# Mutating a minibinder against ferrous iron transport protein A

The target is ferrous iron transport protein A from Caudoviricetes.

Target sequence: MTMEPSELRQSDVGRALEIATKVKSKPIRGTILELLPPKGGVVRVLLRQGFGNRWHTLTSVDSVELPAN

Starting binder: MTDLEKLFNVAKKLAVRYGADYERIKNIFLNKDKKMMKKYLKWLEDLIEDFEIVIDSLSKEDFQFYKELVEARDIVKKLIAQ

Backbone model:
Amino acid sequence: MTMEPSELRQSDVGRALEIATKVKSKPIRGTILELLPPKGGVVRVLLRQGFGNRWHTLTSVDSVELPAN
Amino acid sequence: MTDLEKLFNVAKKLAVRYGADYERIKNIFLNKDKKMMKKYLKWLEDLIEDFEIVIDSLSKEDFQFYKELVEARDIVKKLIAQ
């Protein structure tokens, strides 16, 4: 189910996340390592992706999905 | 600079930028672990794609790193083929 980044909760840390952006043909996929509280319409999430970790800054133009458990 | 030296230099930069485990990456190539080399290759390709999407906006530093990533990808492909 597709949702807005602001709907992510601390209980989602450790779950797989897919981020759909306008610029990539494939969604960004990773495991949520850290989620900062929403601030100024921006949600920041740290994802484990492959061999490394990347911070993503998400706004209301982005959509996210927590794939099946 | 040898192929392994180039790979390890890139791995150090990946450790700084993305928190990658430098020693683990080194051991993949020192132990010739082709299964893990292929997984690492896929990760490099994903990173390269991200840079290519914004290639026209890269700083000089990021463009240099992009070129190093491309070279590392080609080295990993070569090592897998051996």
């Amino acid at each position: 189910m597709t949702m807005e980044p602001s709907e992510l909760r601390q209980s989602d840390v450790g779950r797989a996340l897919e981020i759909a952006t306008k610029v990539k043909s494939k969604p960004i996929r990773g495991t949520i390592l850290e989620l900062l509280p929403p601030k100024g319409g921006v949600v920041r999430v740290l994802l484990r992706q492959g061999f490394g970790n990347r911070w993503h800054t998400l706004t209301s133009v982005d959509s996210v999905e927590l794939p099946a458990n | 600079m040898t192929d392994l030296e180039k790979l390890f230099n890139v791995a150090k930069k990946l450790a700084v930028r993305y928190g990658a485990d430098y020693e683990r990456i080194k051991n993949i190539f020192l132990n010739k672990d082709k299964k893990m080399m292929k997984k690492y290759l896929k990760w490099l390709e994903d990173l390269i794609e991200d840079f290519e999407i914004v290639i026209d906006s890269l700083s000089k530093e990021d463009f240099q790193f992009y070129k190093e990533l491309v070279e590392a990808r080609d080295i990993v492909k070569k090592l897998i083929a051996q």

Every structure here is predicted, and each mutation's effect comes from comparing such predictions rather than from measurement.

## Step 1: Ala20 to Gly, Asp50 to Asn

Mutating the binder's Ala20 to Gly and Asp50 to Asn is expected to hurt badly. In the template, the best design so far, Asp50 on helix 3 forms salt bridges with target Lys24 and Arg54, while Ala20, in a loop, grazes target Phe51 and Gly52. The mutant cannot be placed reliably on the target. Asn removes a charge and Gly may loosen the loop, so either could be responsible.

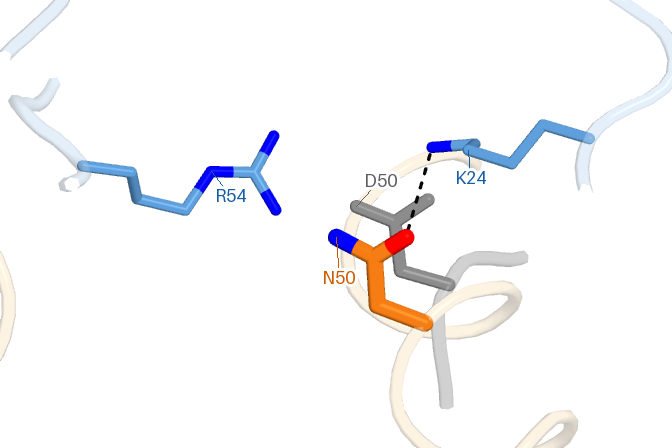
Asp50 to Asn beside target Lys24 and Arg54, with the old side chain gray, the new one orange and target residues blue. Only one of the repeated predictions is pictured each time, with dashes for its possible hydrogen bonds; a bond that most other predictions lack is treated as absent in the text.

## Step 2: Tyr40 to Phe, Asp50 to Tyr

With Tyr40 changed to Phe and Asp50 to Tyr, a large loss is expected. Tyr40, also on helix 3, lies against target Phe51, and Phe keeps its ring while dropping the hydroxyl. Tyr50 replaces a small, salt-bridging acid with a bulky neutral ring. No dependable complex emerges, so we can say only that the pair fails in this template.

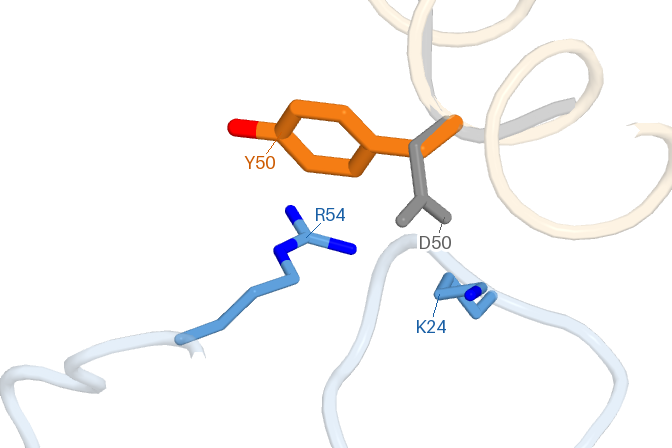
Asp50 to Tyr, overlaid on the earlier design's pose, near target Lys24 and Arg54.

## Step 3: Lys39 to Glu, Phe63 to Leu, Ala72 to Gly

Lys39 to Glu, Phe63 to Leu and Ala72 to Gly are together expected to make little difference. Binder residue 39 rests against target Phe51 with either charge, which suggests that the carbon stem of the side chain makes the contact. Residues 63 and 72, on helix 4, have no lasting contact with the target before or after. The starting design remains the template.

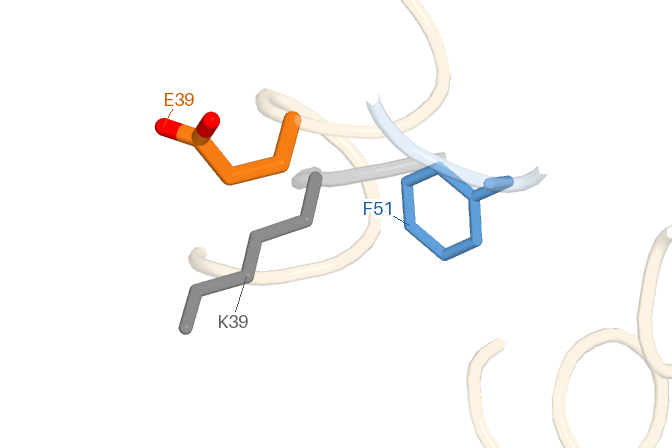
Lys39 to Glu next to target Phe51.

## Step 4: Tyr40 to His, Leu47 to Val

Changing Tyr40 to His and Leu47 to Val is expected to hurt severely. His offers target Phe51 a smaller, more polar ring. Leu47 only brushes target Arg54, but Val is shorter and less suited to a helix, so it could disturb helix 3. The mutant's position is too uncertain to test either idea.

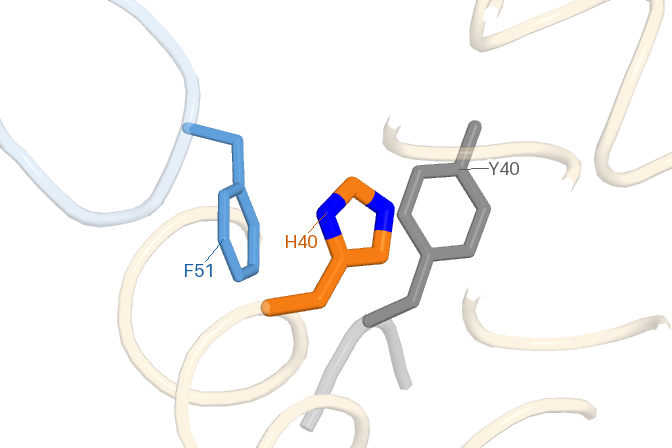
Tyr40 to His alongside target Phe51.

## Step 5: Asp50 to Gln, Ile53 to Met

A steep decline is expected from Asp50 to Gln with Ile53 to Met. Both binder positions meet target Lys24, Asp50 through its charge and Ile53 by packing. Gln is neutral and Met is more flexible than Ile, so two holds on the same lysine change together. That may be why no clear binding arrangement is predicted.

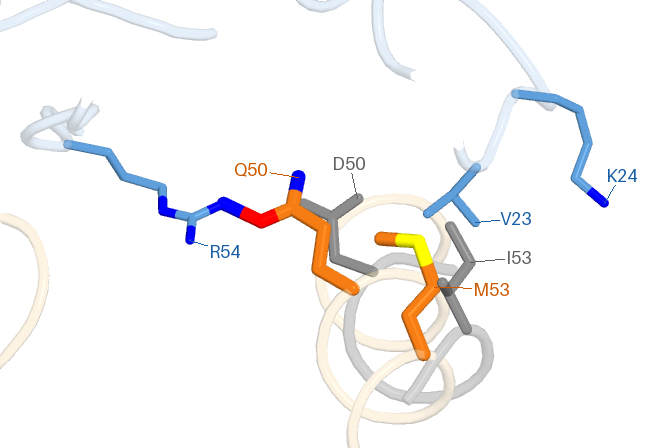
Asp50 to Gln and Ile53 to Met, with target Val23, Lys24 and Arg54.

## Step 6: Tyr40 to Arg, Leu47 to Phe

Tyr40 to Arg combined with Leu47 to Phe is expected to do serious harm. Arg puts a flexible, charged chain where a ring met target Phe51, and Phe47 adds bulk near target Arg54. Poorer packing and crowding are both plausible, but there is no trustworthy model of the complex to inspect.

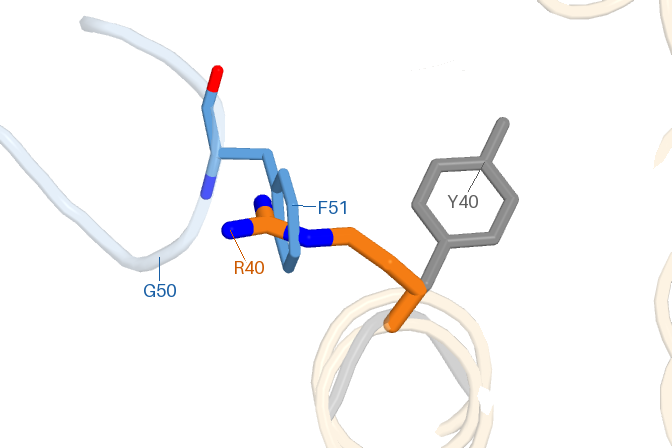
Tyr40 to Arg, superimposed on the earlier design's pose, by target Gly50 and Phe51.

## Step 7: Lys39 to Arg, Trp43 to Lys, Glu49 to Asp

Making Lys39 Arg, Trp43 Lys and Glu49 Asp is expected to hurt greatly. The binder's Trp43 covers target Gly50, Phe51 and Gly52 and hydrogen-bonds to the backbone of target Gln49. Lys lacks that broad, flat face, making it the likeliest reason the mutant finds no definite placement. The milder changes, at Lys39 against target Phe51 and Glu49 just reaching target Ser25, may also contribute.

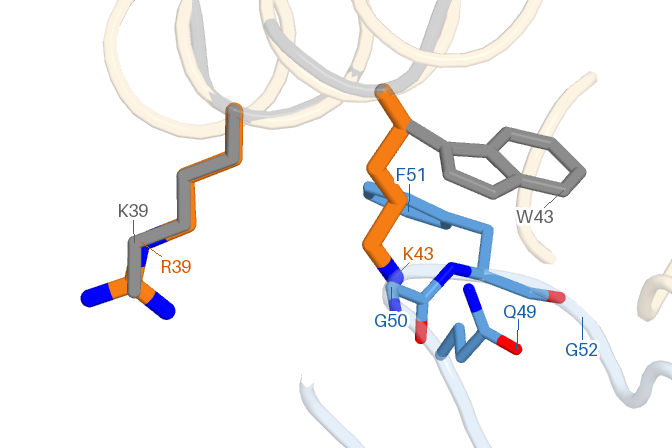
Trp43 to Lys and Lys39 to Arg, set on the earlier design's pose, with target Gln49, Gly50, Phe51 and Gly52.

## Step 8: Arg24 to Glu, Trp43 to Tyr

Mutating the binder's Arg24 to Glu and Trp43 to Tyr is expected to help. Tyr43 loses the hydrogen bond to target Gln49 but still covers Gly50, Phe51 and Gly52. Glycines leave the backbone exposed, so a flat ring can lie close against them. On helix 2, Glu24 now touches target Phe51, whereas Arg made no consistent contact. Either mutation could supply the gain, and both enter the template.

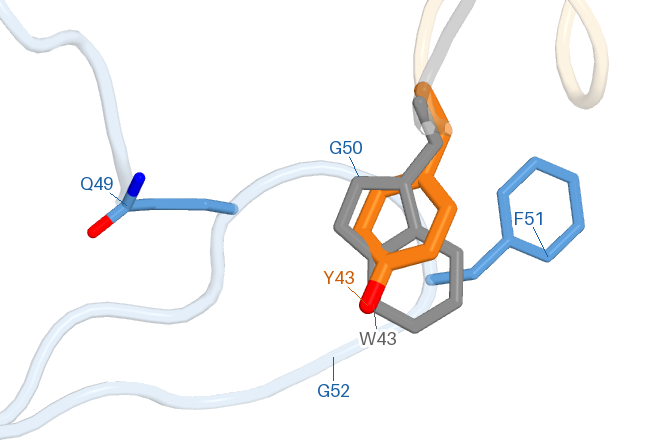
Trp43 to Tyr beside target Gln49, Gly50, Phe51 and Gly52.

## Step 9: Ala20 to Glu, Leu47 to His, Ile53 to Met

Ala20 to Glu, Leu47 to His and Ile53 to Met are expected to hurt heavily. In this template all three make only glancing contacts with the target: Ala20 with Phe51, Leu47 with Arg54, and Ile53 with Val23 and Lys24. Such light contacts do not explain why the predicted complex becomes unreliable. Polar replacements for Ala20 and Leu47 might upset the binder's own packing.

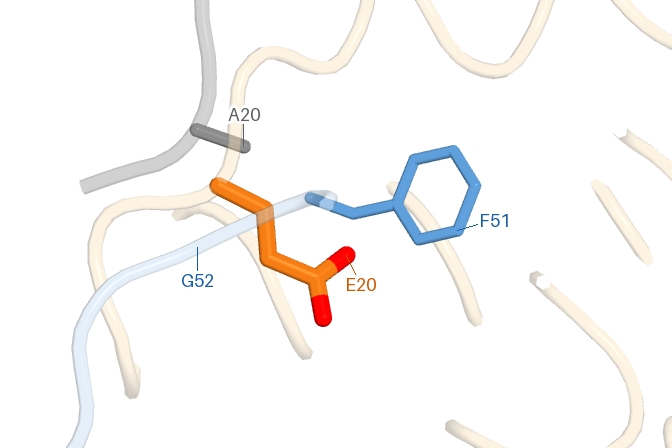
Ala20 to Glu near target Phe51 and Gly52.

## Step 10: Tyr40 to Phe, Lys42 to Glu, Asp62 to Glu

An improvement is expected from Tyr40 to Phe, Lys42 to Glu and Asp62 to Glu. Phe40 keeps the contact with target Phe51, a nonpolar partner with no need for a hydroxyl. Residues 42 and 62 stay clear of the target. Elsewhere, the binder's unchanged Glu49 gains hydrogen bonds to the side chain and backbone of target Ser25, perhaps through a small shift of helix 3. No single mutation can take the credit, and all three are carried forward.

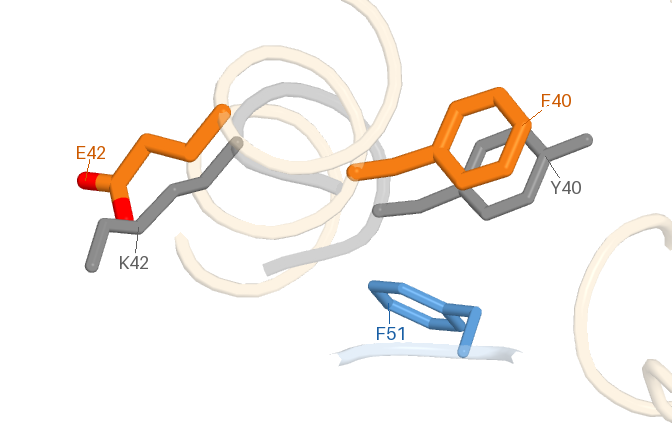
Tyr40 to Phe and Lys42 to Glu, with target Phe51.

## Step 11: Phe40 to Leu, Tyr43 to Phe

Changing Phe40 to Leu and Tyr43 to Phe is expected to hurt. Leu40 still meets target Phe51, though without a ring. Tyr43 spans target Gln49 through Gly52 in this template, whereas Phe43 reaches only Phe51 and Gly52. The binder's Asp46 gains a backbone hydrogen bond to target Lys24, and Leu47 settles against target Arg54, but these apparently do not make up for the reduced coverage.

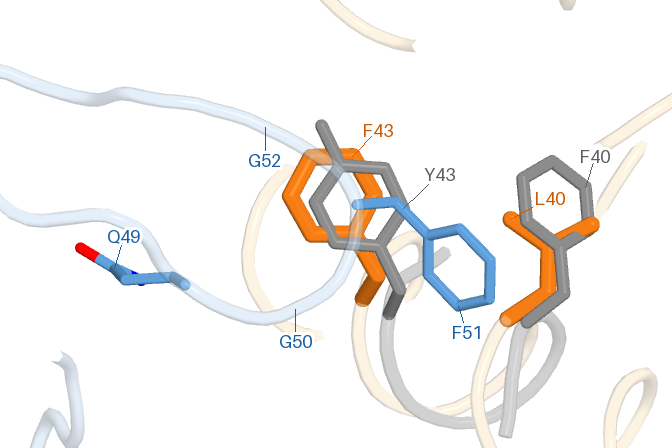
Tyr43 to Phe and Phe40 to Leu, with target Gln49, Gly50, Phe51 and Gly52.

## Step 12: Ala20 to Gln, Glu68 to Asp

Ala20 to Gln with Glu68 to Asp is expected to hurt sharply. Glu68, on helix 4, has no regular target contact, and Ala20 only skims target Phe51, yet the mutant has no well-defined bound position. Gly, Glu and Gln at position 20 have now all accompanied large losses. The loop may need a small but non-glycine residue, although none of these mutations is tested alone.

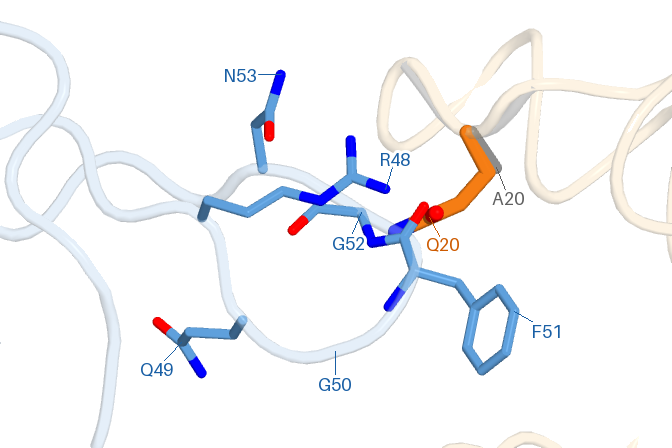
Ala20 to Gln, overlaid on the earlier design's pose, beside target Arg48 through Asn53.

## Step 13: Glu49 to Leu, Ile53 to Leu

Putting Leu in place of both Glu49 and Ile53 is expected to hurt. The binder's Glu49 leans on target Lys24 and hydrogen-bonds to Ser25. A Leu side chain cannot form those bonds, and it loses contact with the target. Leu53 keeps Ile's contact with target Lys24 but lets go of Val23. Both changes plausibly weaken the hold on this target loop.

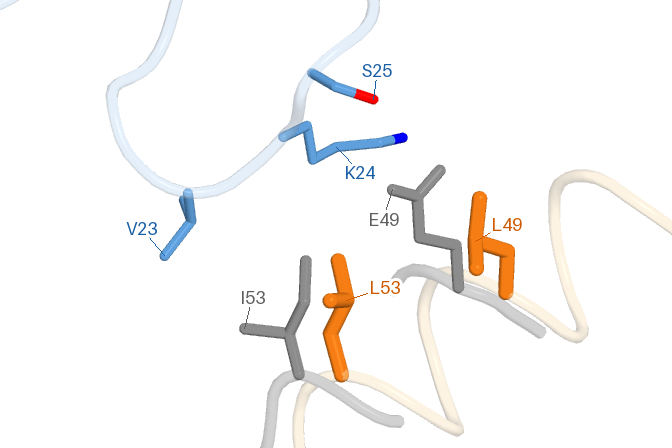
Ile53 to Leu and Glu49 to Leu, with target Val23, Lys24 and Ser25.

## Step 14: Asp50 to Tyr, Val54 to Glu

The binder's Asp50 to Tyr and Val54 to Glu are together expected to help. Tyr50 gives up the salt bridges to target Lys24 and Arg54, but lies against both long side chains and hydrogen-bonds to target Gln49. Glu54 has no persistent target contact, just like the Val it replaces. Elsewhere, binder Glu49 takes up a salt bridge with target Lys24, and backbone hydrogen bonds appear from binder Gly19 to target Arg48 and from binder Asp46 to target Lys24. Both mutations join the template.

Tyr50 and Phe40 are the same pair that fared so poorly in step 2. Their effect therefore seems to depend on the other mutations, perhaps the smaller ring at position 43 or the added acids.

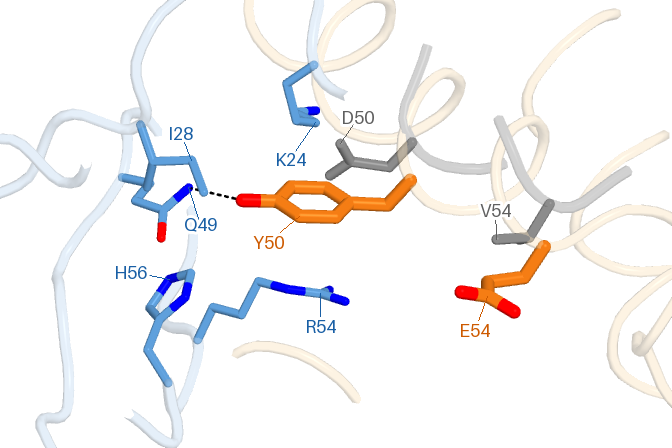
Asp50 to Tyr and Val54 to Glu, with target Lys24, Ile28, Gln49, Arg54 and His56.

## Step 15: Phe40 to Val, Tyr43 to Val

Replacing both Phe40 and Tyr43 with Val is expected to be very damaging. Phe40 meets target Phe51, and Tyr43 covers Gly50 through Gly52. Valines are probably too short to fill that space, and they suit a helix poorly. The prediction no longer settles on a credible complex.

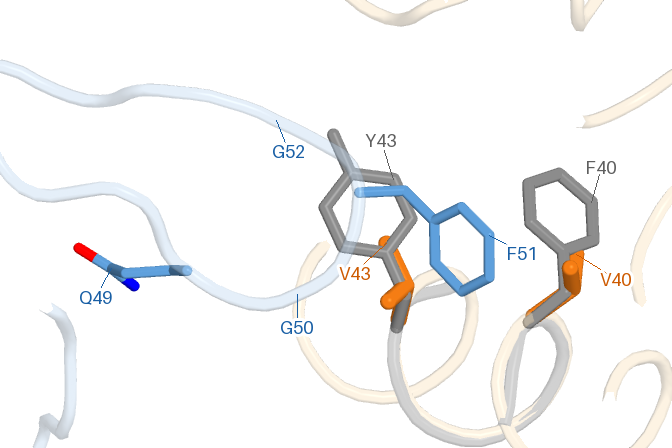
Tyr43 to Val and Phe40 to Val, placed on the earlier design's pose, with target Gln49, Gly50, Phe51 and Gly52.

## Step 16: Tyr18 to His, Phe40 to Met, Leu47 to Ile

Tyr18 to His, Phe40 to Met and Leu47 to Ile are expected to hurt a great deal. On helix 1, His18 keeps the backbone-to-backbone hydrogen bond with target Asn53 and adds another to that backbone, but loses Tyr's packing against target Gly52. Met40 still meets target Phe51, Ile47 still grazes Arg54, and Tyr43 extends to Gln49. Lost aromatic surface may matter, but these modest contact changes do not fully explain so large a drop.

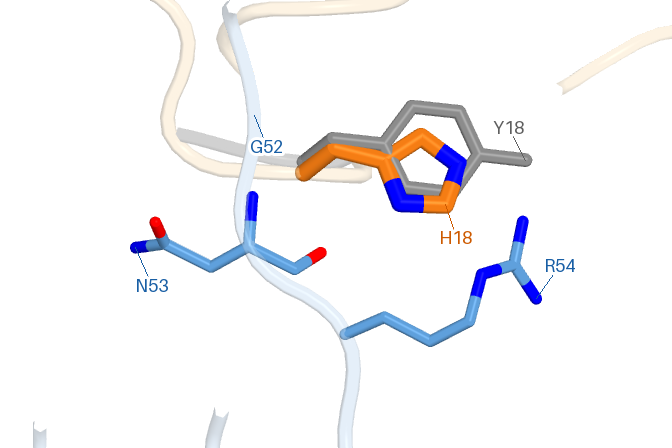
Tyr18 to His near target Gly52, Asn53 and Arg54.

## Step 17: Phe40 to Trp, Ile53 to Phe

A major setback is expected from Phe40 to Trp with Ile53 to Phe. Both enlarge side chains already in contact with the target, Phe40 with Phe51 and Ile53 with Val23 and Lys24. Crowding is a reasonable guess, but the mutant cannot be positioned with enough certainty to show it.

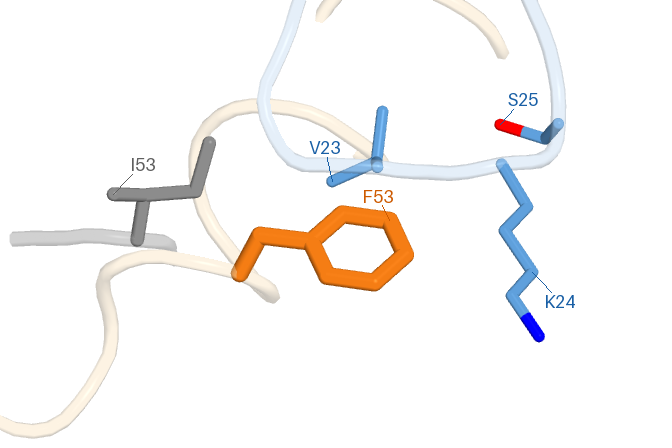
Ile53 to Phe beside target Val23, Lys24 and Ser25.

## The resulting design

The best design overall comes from step 14. It has a confidently modelled interface and is predicted to be far better than the start. It carries Arg24 to Glu, Tyr40 to Phe, Lys42 to Glu, Trp43 to Tyr, Asp50 to Tyr, Val54 to Glu and Asp62 to Glu.

Final binder: MTDLEKLFNVAKKLAVRYGADYEEIKNIFLNKDKKMMKKFLEYLEDLIEYFEIEIDSLSKEEFQFYKELVEARDIVKKLIAQ

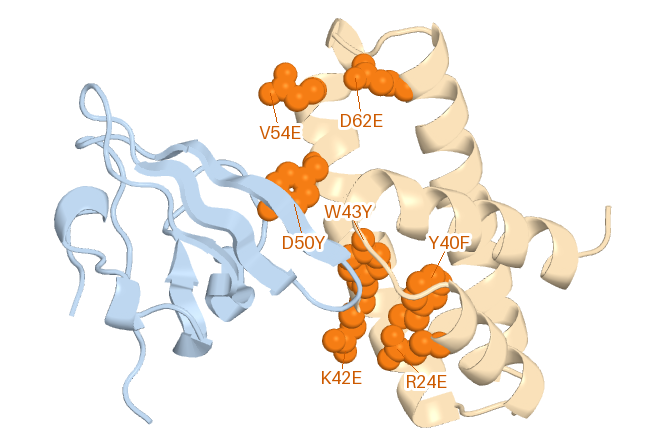
The final complex, with the target pale blue, the binder pale orange and side chains that differ from the start as orange spheres.

## What this target wants from a binder

The predictions favor enclosing target Phe51, here with binder Glu24, Ile28, Met36, Lys39, Phe40 and Tyr43. The preferred designs have a single six-membered ring at position 40 and Tyr at 43 to cover the neighbouring glycines, while position 39 appears to accept either charge. Nearby, binder Tyr18 lies on target Gly52, and the backbone at 18 and 19 hydrogen-bonds to target Asn53 and Arg48.

Around target Val23, Lys24 and Ser25, the predictions favor acids combined with close packing. Binder Asp46 and Glu49 pair with Lys24, Glu49 also hydrogen-bonds to Ser25, and Ile53 supplies a compact hydrophobic contact. Position 50 faces target Lys24 and Arg54, where Asp serves in the earlier designs and Tyr suits only the later setting.

The predictions argue against non-aromatic residues at binder positions 40 and 43, His or Trp at 40, His at 18 and Leu at 49. They also discourage replacing Ala20, Leu47 or Ile53, even though the first two make so little contact with the target. Since every step combines mutations, these preferences are inferences from patterns rather than isolated effects.